Engineer: The target is a PepSY domain-containing protein from Flavobacteriaceae, possibly one domain of it: MKRFDLETFNKHKDTIRNEYNRTLDNGTVIRQRKGREQYIEIIKYKDKYIEDFNSYYKNGTLKISGYFLENDFYTGVWKEYNQEGKLIKETDYDKGFNYTWEDLLKLLKERKVDIKDTDNTTIRKDNGNWRFSYVKGIYIYDVIIDSKTGKVLQDAKNEFDEGS

The starting design is a 92-residue minibinder: MKALVKILRYDEEDLSVSVGSAFEIVNSIDEVIDFVKKQIEEYGDDDTYFDVNIVFRGDNKKLKLLKKALKGLGKLSKKDLEELRKELEEVE

Computed backbone of the complex, before any changes:
Amino acid sequence: MKRFDLETFNKHKDTIRNEYNRTLDNGTVIRQRKGREQYIEIIKYKDKYIEDFNSYYKNGTLKISGYFLENDFYTGVWKEYNQEGKLIKETDYDKGFNYTWEDLLKLLKERKVDIKDTDNTTIRKDNGNWRFSYVKGIYIYDVIIDSKTGKVLQDAKNEFDEGS
Amino acid sequence: MKALVKILRYDEEDLSVSVGSAFEIVNSIDEVIDFVKKQIEEYGDDDTYFDVNIVFRGDNKKLKLLKKALKGLGKLSKKDLEELRKELEEVE
């Protein structure tokens, strides 16, 4: 059973924000925070976009585990547990997505979309399909990909208007 | 005004991860306000924070008004939005 290491967190946490953030030798970044009702842990791996999300009850037992692209979409199987450690709910956010994130990632790289530029790039699951938009030059691109086949359903190019 | 608007929603106690997001490509300042209003009406409460990012081409005057109009929005009534629209019209 995965548990939150309260002792280590309390020893190293920022006394103002209740945060403990660190980078491991292999480049993995771990961000931990004490919230009102739970502890939050986000693990970002070197050379991957998808991050691990974990939350824990105040007693340190695992509450939620899952995977996401921060600020964009949930992926994989998310699991919820009660305080006794019993699994009480599973949600498969990849259900219906035969065209996977890995498939989409190849397309995003081919189109030179800056996935880490979160202000100018958005990637989400929208009405059961992939949708992404990004800014390049004077254009806003807005693309919809069929979640089952990978067919391009929309490939819009929207020009910014001139400044006033 | 053509713009890409991205809204992140987060709970004050869980500031490290947004609890939701939305985006829209809009064609006017009125559409920016309408999009933000809909997000606040659907999701707003005293503990929810909105991070509104707007990408557009424009001058600094329009930018300052948009920033003023959108800053601090947690909940807006129809009356609050009408007052903001009046201020924006005075610039134009």
């Amino acid at each position: 059973m995965k548990r939150f290491d309260l002792e280590t967190f309390n020893k190293h946490k920022d006394t103002i924000r209740n945060e403990y953030n660190r980078t491991l030798d292999n480049g993995t970044v771990i961000r931990q925070r004490k919230g009102r009702e739970q502890y939050i842990e986000i693990i970002k791996y070197k050379d991957k976009y998808i991050e691990d999300f974990n939350s824990y009850y105040k007693n340190g037992t695992l509450k939620i585990s899952g995977y996401f692209l921060e600020n964009d979409f949930y992926t994989g199987v998310w699991k919820e547990y009660n305080q006794e450690g019993k699994l009480i709910k599973e949600t498969d956010y990849d259900k219906g997505f035969n065209y996977t994130w890995e498939d989409l990632l190849k397309l995003l790289k081919e189109r030179k979309v800056d996935i880490k530029d979160t202000d100018n790039t958005t990637i989400r699951k929208d009405n059961g399909n992939w949708r992404f938009s990004y800014v390049k030059g004077i254009y806003i691109y807005d693309v919809i990909i069929d979640s089952k086949t990978g067919k391009v359903l929309q490939d819009a190019k929207n020009e910014f208007d001139e400044g006033s | 005004m053509k713009a890409l608007v991205k809204i992140l929603r987060y709970d004050e106690e869980d500031l490290s991860v947004s609890v939701g997001s939305a985006f829209e490509i809009v064609n006017s300042i009125d559409e920016v306000i309408d999009f933000v209003k809909k997000q606040i009406e659907e999701y707003g409460d005293d503990d929810t924070y909105f991070d509104v990012n707007i990408v557009f081409r424009g001058d600094n005057k329009k930018l300052k008004l948009l920033k003023k109009a959108l800053k601090g929005l947690g909940k807006l009534s129809k009356k609050d939005l009408e007052e903001l629209r009046k201020e924006l019209e005075e610039v134009e």

How does it sit?

Analyst: These structures and changes in binding are all computational predictions, not measurements. The binder's first two strands lie against the target's strands, with binder L4 and I25 on target I140, and binder F23 on target T122, R124, R131 and S133. Binder K6 forms a salt bridge with target D72. In the loop between those binder strands, E13 pairs with target R36, and V17 rests on target I42, F53 and F68.

Engineer: What do the binder edits K2G and F23Y do?

Analyst: They are predicted to be tolerated, and the start remains the current lead. Glycine gives up K2's packing on target N158 and F160 and its backbone hydrogen bond to target D161. Y23 stays on target T122 and R124, adding a backbone bond to the latter, but leaves R131 and S133. Keeping an aromatic ring may limit the cost.

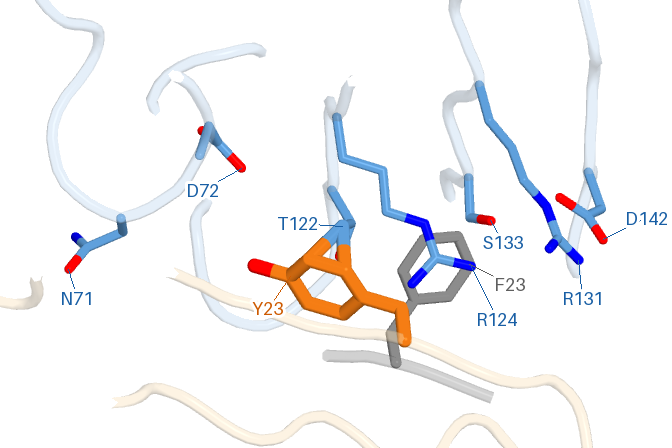
F23Y is shown near target T122, R124, R131 and S133, with the old side chain gray, the new one orange and the target blue. Dashes in these pictures mark polar contacts in a single prediction; the text counts only contacts that most of the models share.

Engineer: And L4E with F56L?

Analyst: That variant underperforms in silico. It has no reliable predicted placement, so its contacts are unknown. Binder L4 lay on target I140, while binder F56 only grazed target F160. A charge on that greasy isoleucine is a plausible problem, though the edits aren't separated.

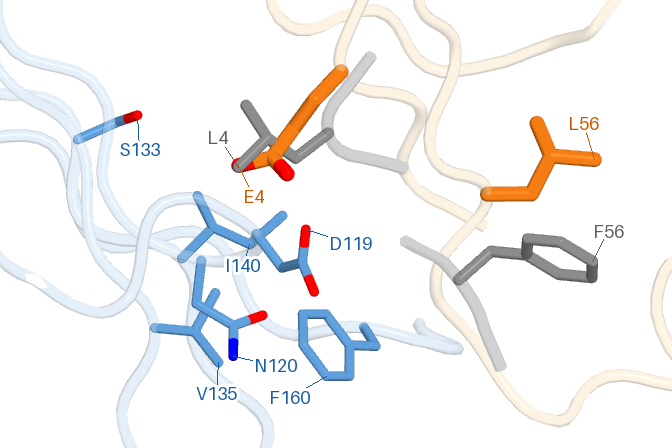
L4E and F56L are shown with target residues including V135, I140 and F160.

Engineer: What about D14N and S16P?

Analyst: The pair is predicted to boost binding and becomes the current lead. Binder position 14 trades packing on target I40 for a hydrogen bond to target Q38. P16 packs on target R33, replacing serine's backbone bond to target R31. Binder E12 also gains a salt bridge with that arginine at 33, and binder E13 bonds to target Q38. Proline may steady the loop while the neutral amide finds a polar partner.

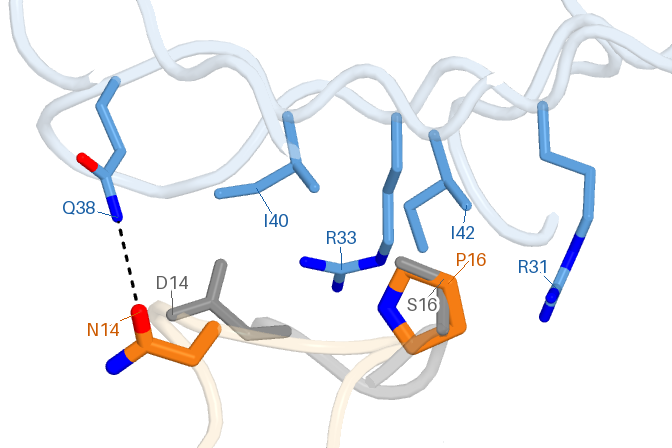
S16P and D14N are shown with target R31, R33, Q38, I40 and I42.

Engineer: How do A3Y and E13Q fare?

Analyst: They are predicted to be damaging. Binder A3 scarcely reached the target, and tyrosine finds no lasting partner. Q13 stays against target R36 and E37 but loses glutamate's hydrogen bonds to the backbone of target R36 and Q38. A neutral amide is a weaker acceptor than a carboxylate, which may contribute.

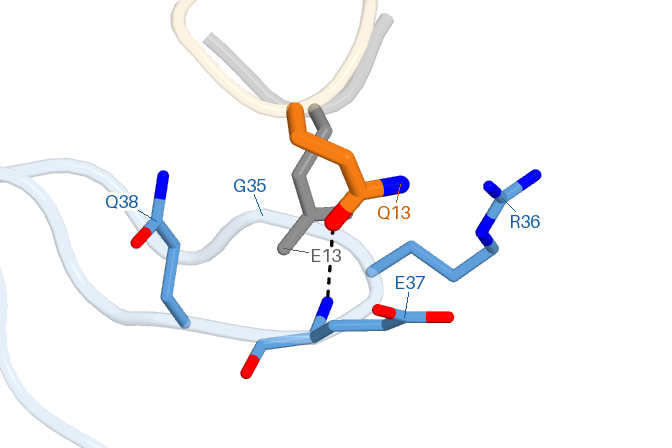
E13Q is shown beside target G35, R36, E37 and Q38.

Engineer: Suppose the edits are Y10F and F56Y.

Analyst: This variant outperforms the current lead in silico and replaces it. Binder position 10 loses a faint touch on target N71, and position 56 still only brushes target F160. Elsewhere, binder L15 gains a backbone bond to target R33, and binder F23 reaches target D142. The edited residues' own contacts don't explain the gain.

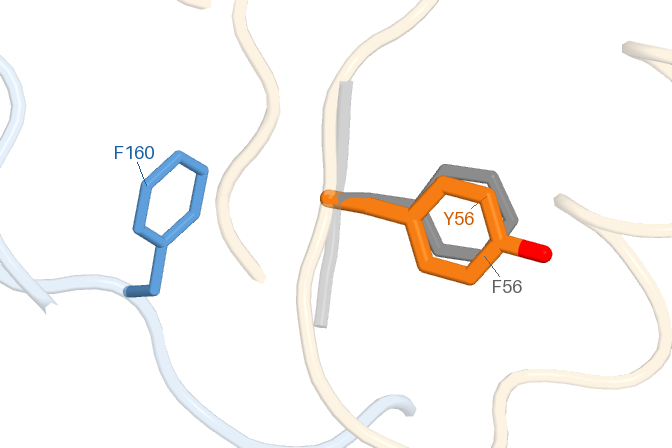
F56Y is shown with target F160.

Engineer: What happens with M1S and E13K?

Analyst: Together they are predicted to diminish binding. S1 loses methionine's backbone bond to target D161. K13 keeps a backbone bond to target Q38, but the packing and hydrogen bonds on target R36 and E37 disappear, along with the R36 salt bridge. Lysine probably suits this spot poorly, since it faces an arginine and cannot accept hydrogen bonds with its side chain.

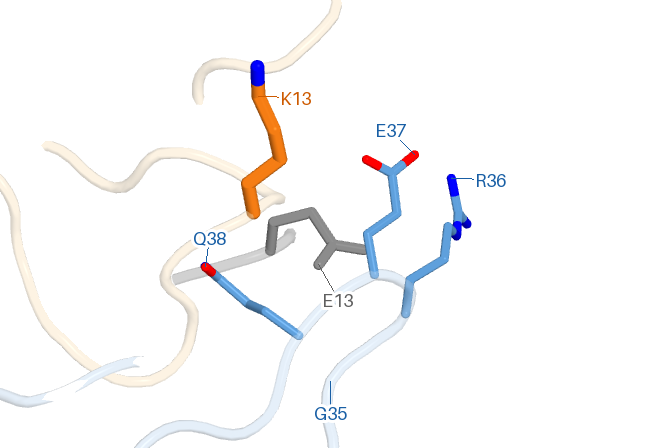
E13K is shown against the target loop from G35 to Q38.

Engineer: And S18I with N53R?

Analyst: The prediction is neutral, so the current lead stays. Where binder S18 hardly met the target, isoleucine packs on target N71 and D72 and makes a backbone bond to target Y74. R53 replaces asparagine's bond to the backbone of target D119 with a salt bridge to that residue. These new contacts bring no net advantage.

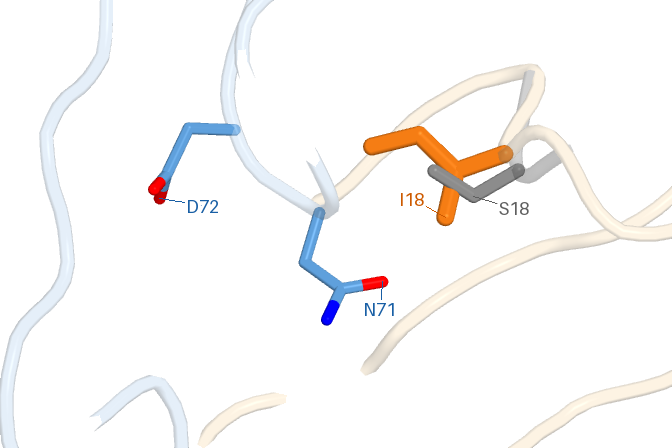
S18I is shown with target N71 and D72.

Engineer: What do E13D and L15K do?

Analyst: Both together are predicted to be tolerated, without displacing the current lead. The shorter D13 loses the salt bridge to target R36 but still bonds to its backbone and packs on target E37. That suggests the acid matters as an acceptor more than as half of an ion pair. Binder position 15 keeps its backbone bond to target R33, which needs no particular side chain.

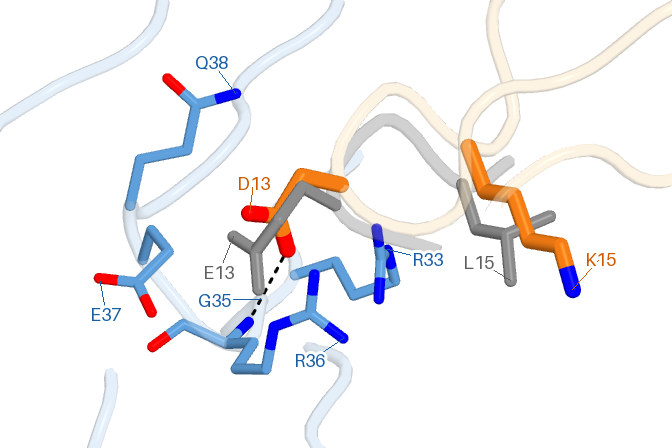
E13D and L15K are shown near target R33 and G35 through Q38.

Engineer: How about V19D and V36I?

Analyst: The combination is predicted to be advantageous and is carried forward. Binder position 19 shifts from grazing target Y74 to grazing target R124, and helix position 36 has no stable target contact either way. Binder N14 gains a backbone bond to target R33 and binder L15 settles on target I40, while the salt bridges of binder K6 and E13 are lost. Any benefit appears indirect, perhaps through a reseated loop.

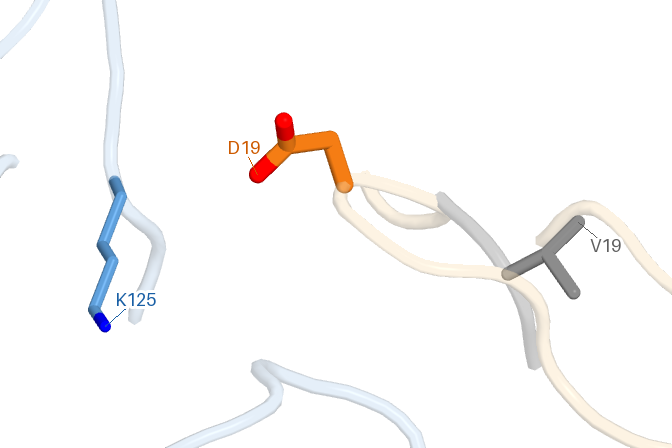
V19D is shown near target K125, with the old binder laid onto the new pose.

Engineer: What comes of P16G and L73M?

Analyst: In silico, they underperform. Binder P16 now makes a backbone bond to target Y74, whereas glycine holds no lasting contact. Binder E13 and N14 lose their backbone bonds to target R33, and binder L15 leaves target F53. Binder position 73 stays off the interface. Glycine's flexibility may loosen the loop, although an effect of methionine on the fold remains possible.

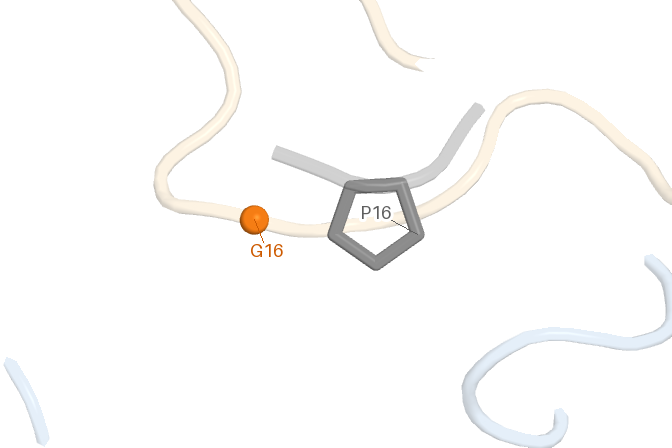
P16G is shown with the old binder laid onto the new pose and no target residue close enough to draw.

Engineer: And K2H plus N53Y?

Analyst: They are predicted to diminish binding sharply. H2 keeps lysine's packing on target E159 and F160, adds N158, and bonds to the target backbone at E159 and F160 instead of D161. Y53 loses asparagine's bond to the backbone of target D119 and finds no replacement. A bulky ring may fit badly there, but the contacts hardly account for so large a drop.

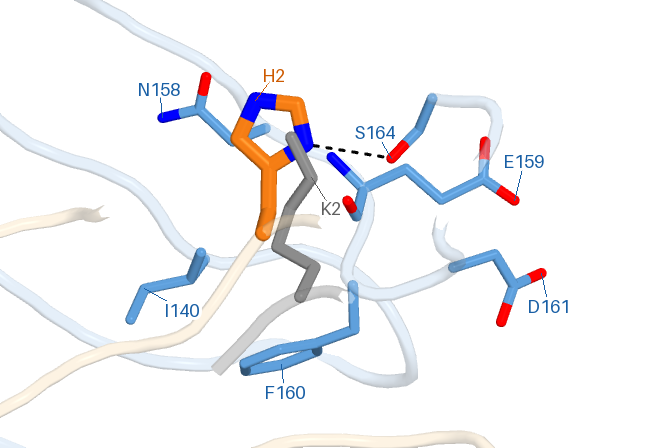
K2H is shown with target I140, N158 through D161, and S164.

Engineer: What if E13Q is paired with F23W?

Analyst: That pairing is predicted to be damaging. Q13 keeps only its backbone bond to target R33, losing glutamate's hold on target G35, R36 and E37. W23 covers most of phenylalanine's site but loses target D142. Both variants containing E13Q fall behind, so tryptophan itself may not be at fault.

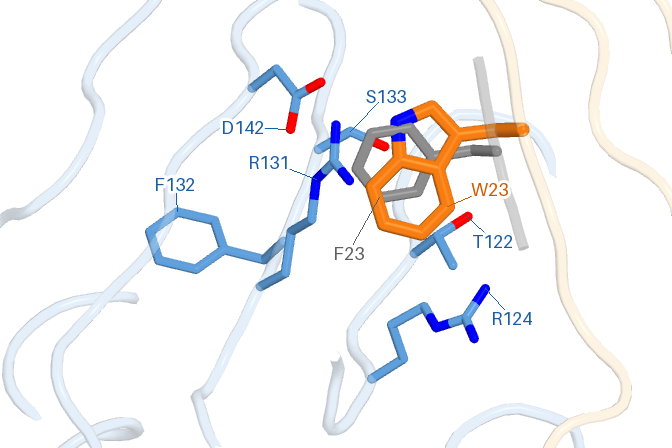
F23W is shown with target T122, R124, R131, F132, S133 and D142.

Engineer: How do L8V and S18P compare?

Analyst: They outperform the current lead in silico and are kept. V8 packs on target N71 as leucine did. P18 retains serine's packing on target Y74 and Y93 and adds a backbone-to-backbone bond with Y74. Binder P16 now packs on that tyrosine too, and binder K6 regains its salt bridge with target D72. Proline rings often sit well on aromatics and may fix the backbone for bonding, though valine could share the credit.

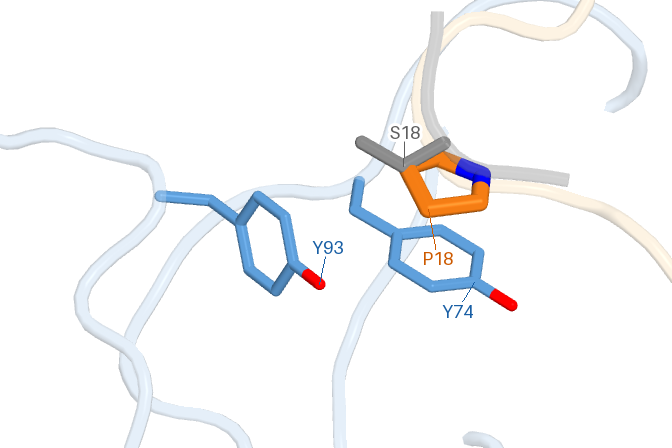
S18P is shown with target Y74 and Y93.

Engineer: What about F23L and N53H?

Analyst: This variant is predicted to be severely damaging. L23 keeps target T122 and S133 but gives up R124, R131, F132 and D142. Binder position 53 only skims target D119 before and after. The likely loss is the flat ring, which can span this site and lie against arginines.

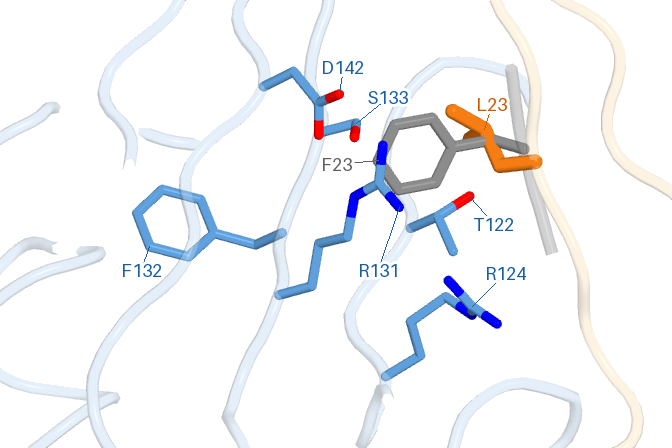
F23L is shown among target T122, R124, R131, F132, S133 and D142.

Engineer: And F23V with N53Q?

Analyst: Predicted binding diminishes here too. V23 reaches only target T122 and R124, while Q53 is marginal against target T118 and D119. Binder P18 also loses its backbone bond with target Y74. Valine is smaller than leucine yet this variant suffers less, so size at 23 can't be the whole explanation.

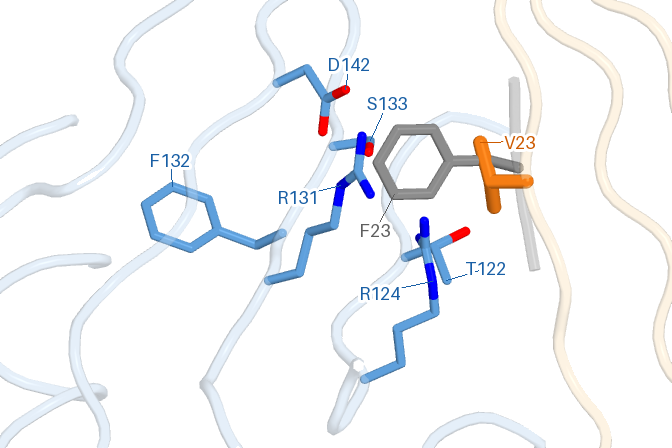
F23V is shown with target T122, R124, R131, F132, S133 and D142.

Engineer: Which design is best overall?

Analyst: The one carrying L8V, Y10F, D14N, S16P, S18P, V19D, V36I and F56Y. It far outperforms the start in silico, with a confidently predicted interface. Its sequence is: MKALVKIVRFDEENLPVPDGSAFEIVNSIDEVIDFIKKQIEEYGDDDTYFDVNIVYRGDNKKLKLLKKALKGLGKLSKKDLEELRKELEEVE

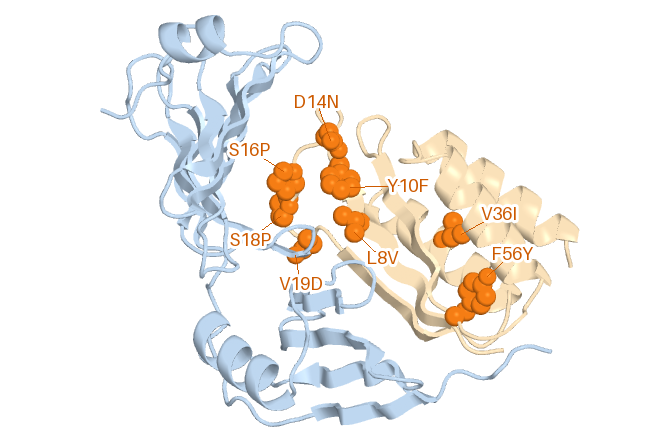
The final complex is shown with the target pale blue, the binder pale orange and side chains that differ from the start as orange spheres.

Engineer: So what does this target want from a binder?

Analyst: The predictions favor an aromatic ring at binder position 23, across target T122, R124, R131 and S133, with phenylalanine the best supported. They favor an acid at binder 13, bonding to the target loop around R36, and prolines at binder 16 and 18 against target Y74. The best design also keeps hydrophobic binder L4 and I25 on target I140, binder L15 on target I40 and F53, and positive binder K6 by target D72.

Because every edit comes with a partner, the cautions are inferences. The predictions disfavor a charge at binder 4, glutamine or lysine at 13, glycine at 16, leucine or valine at 23, and possibly rings at 53.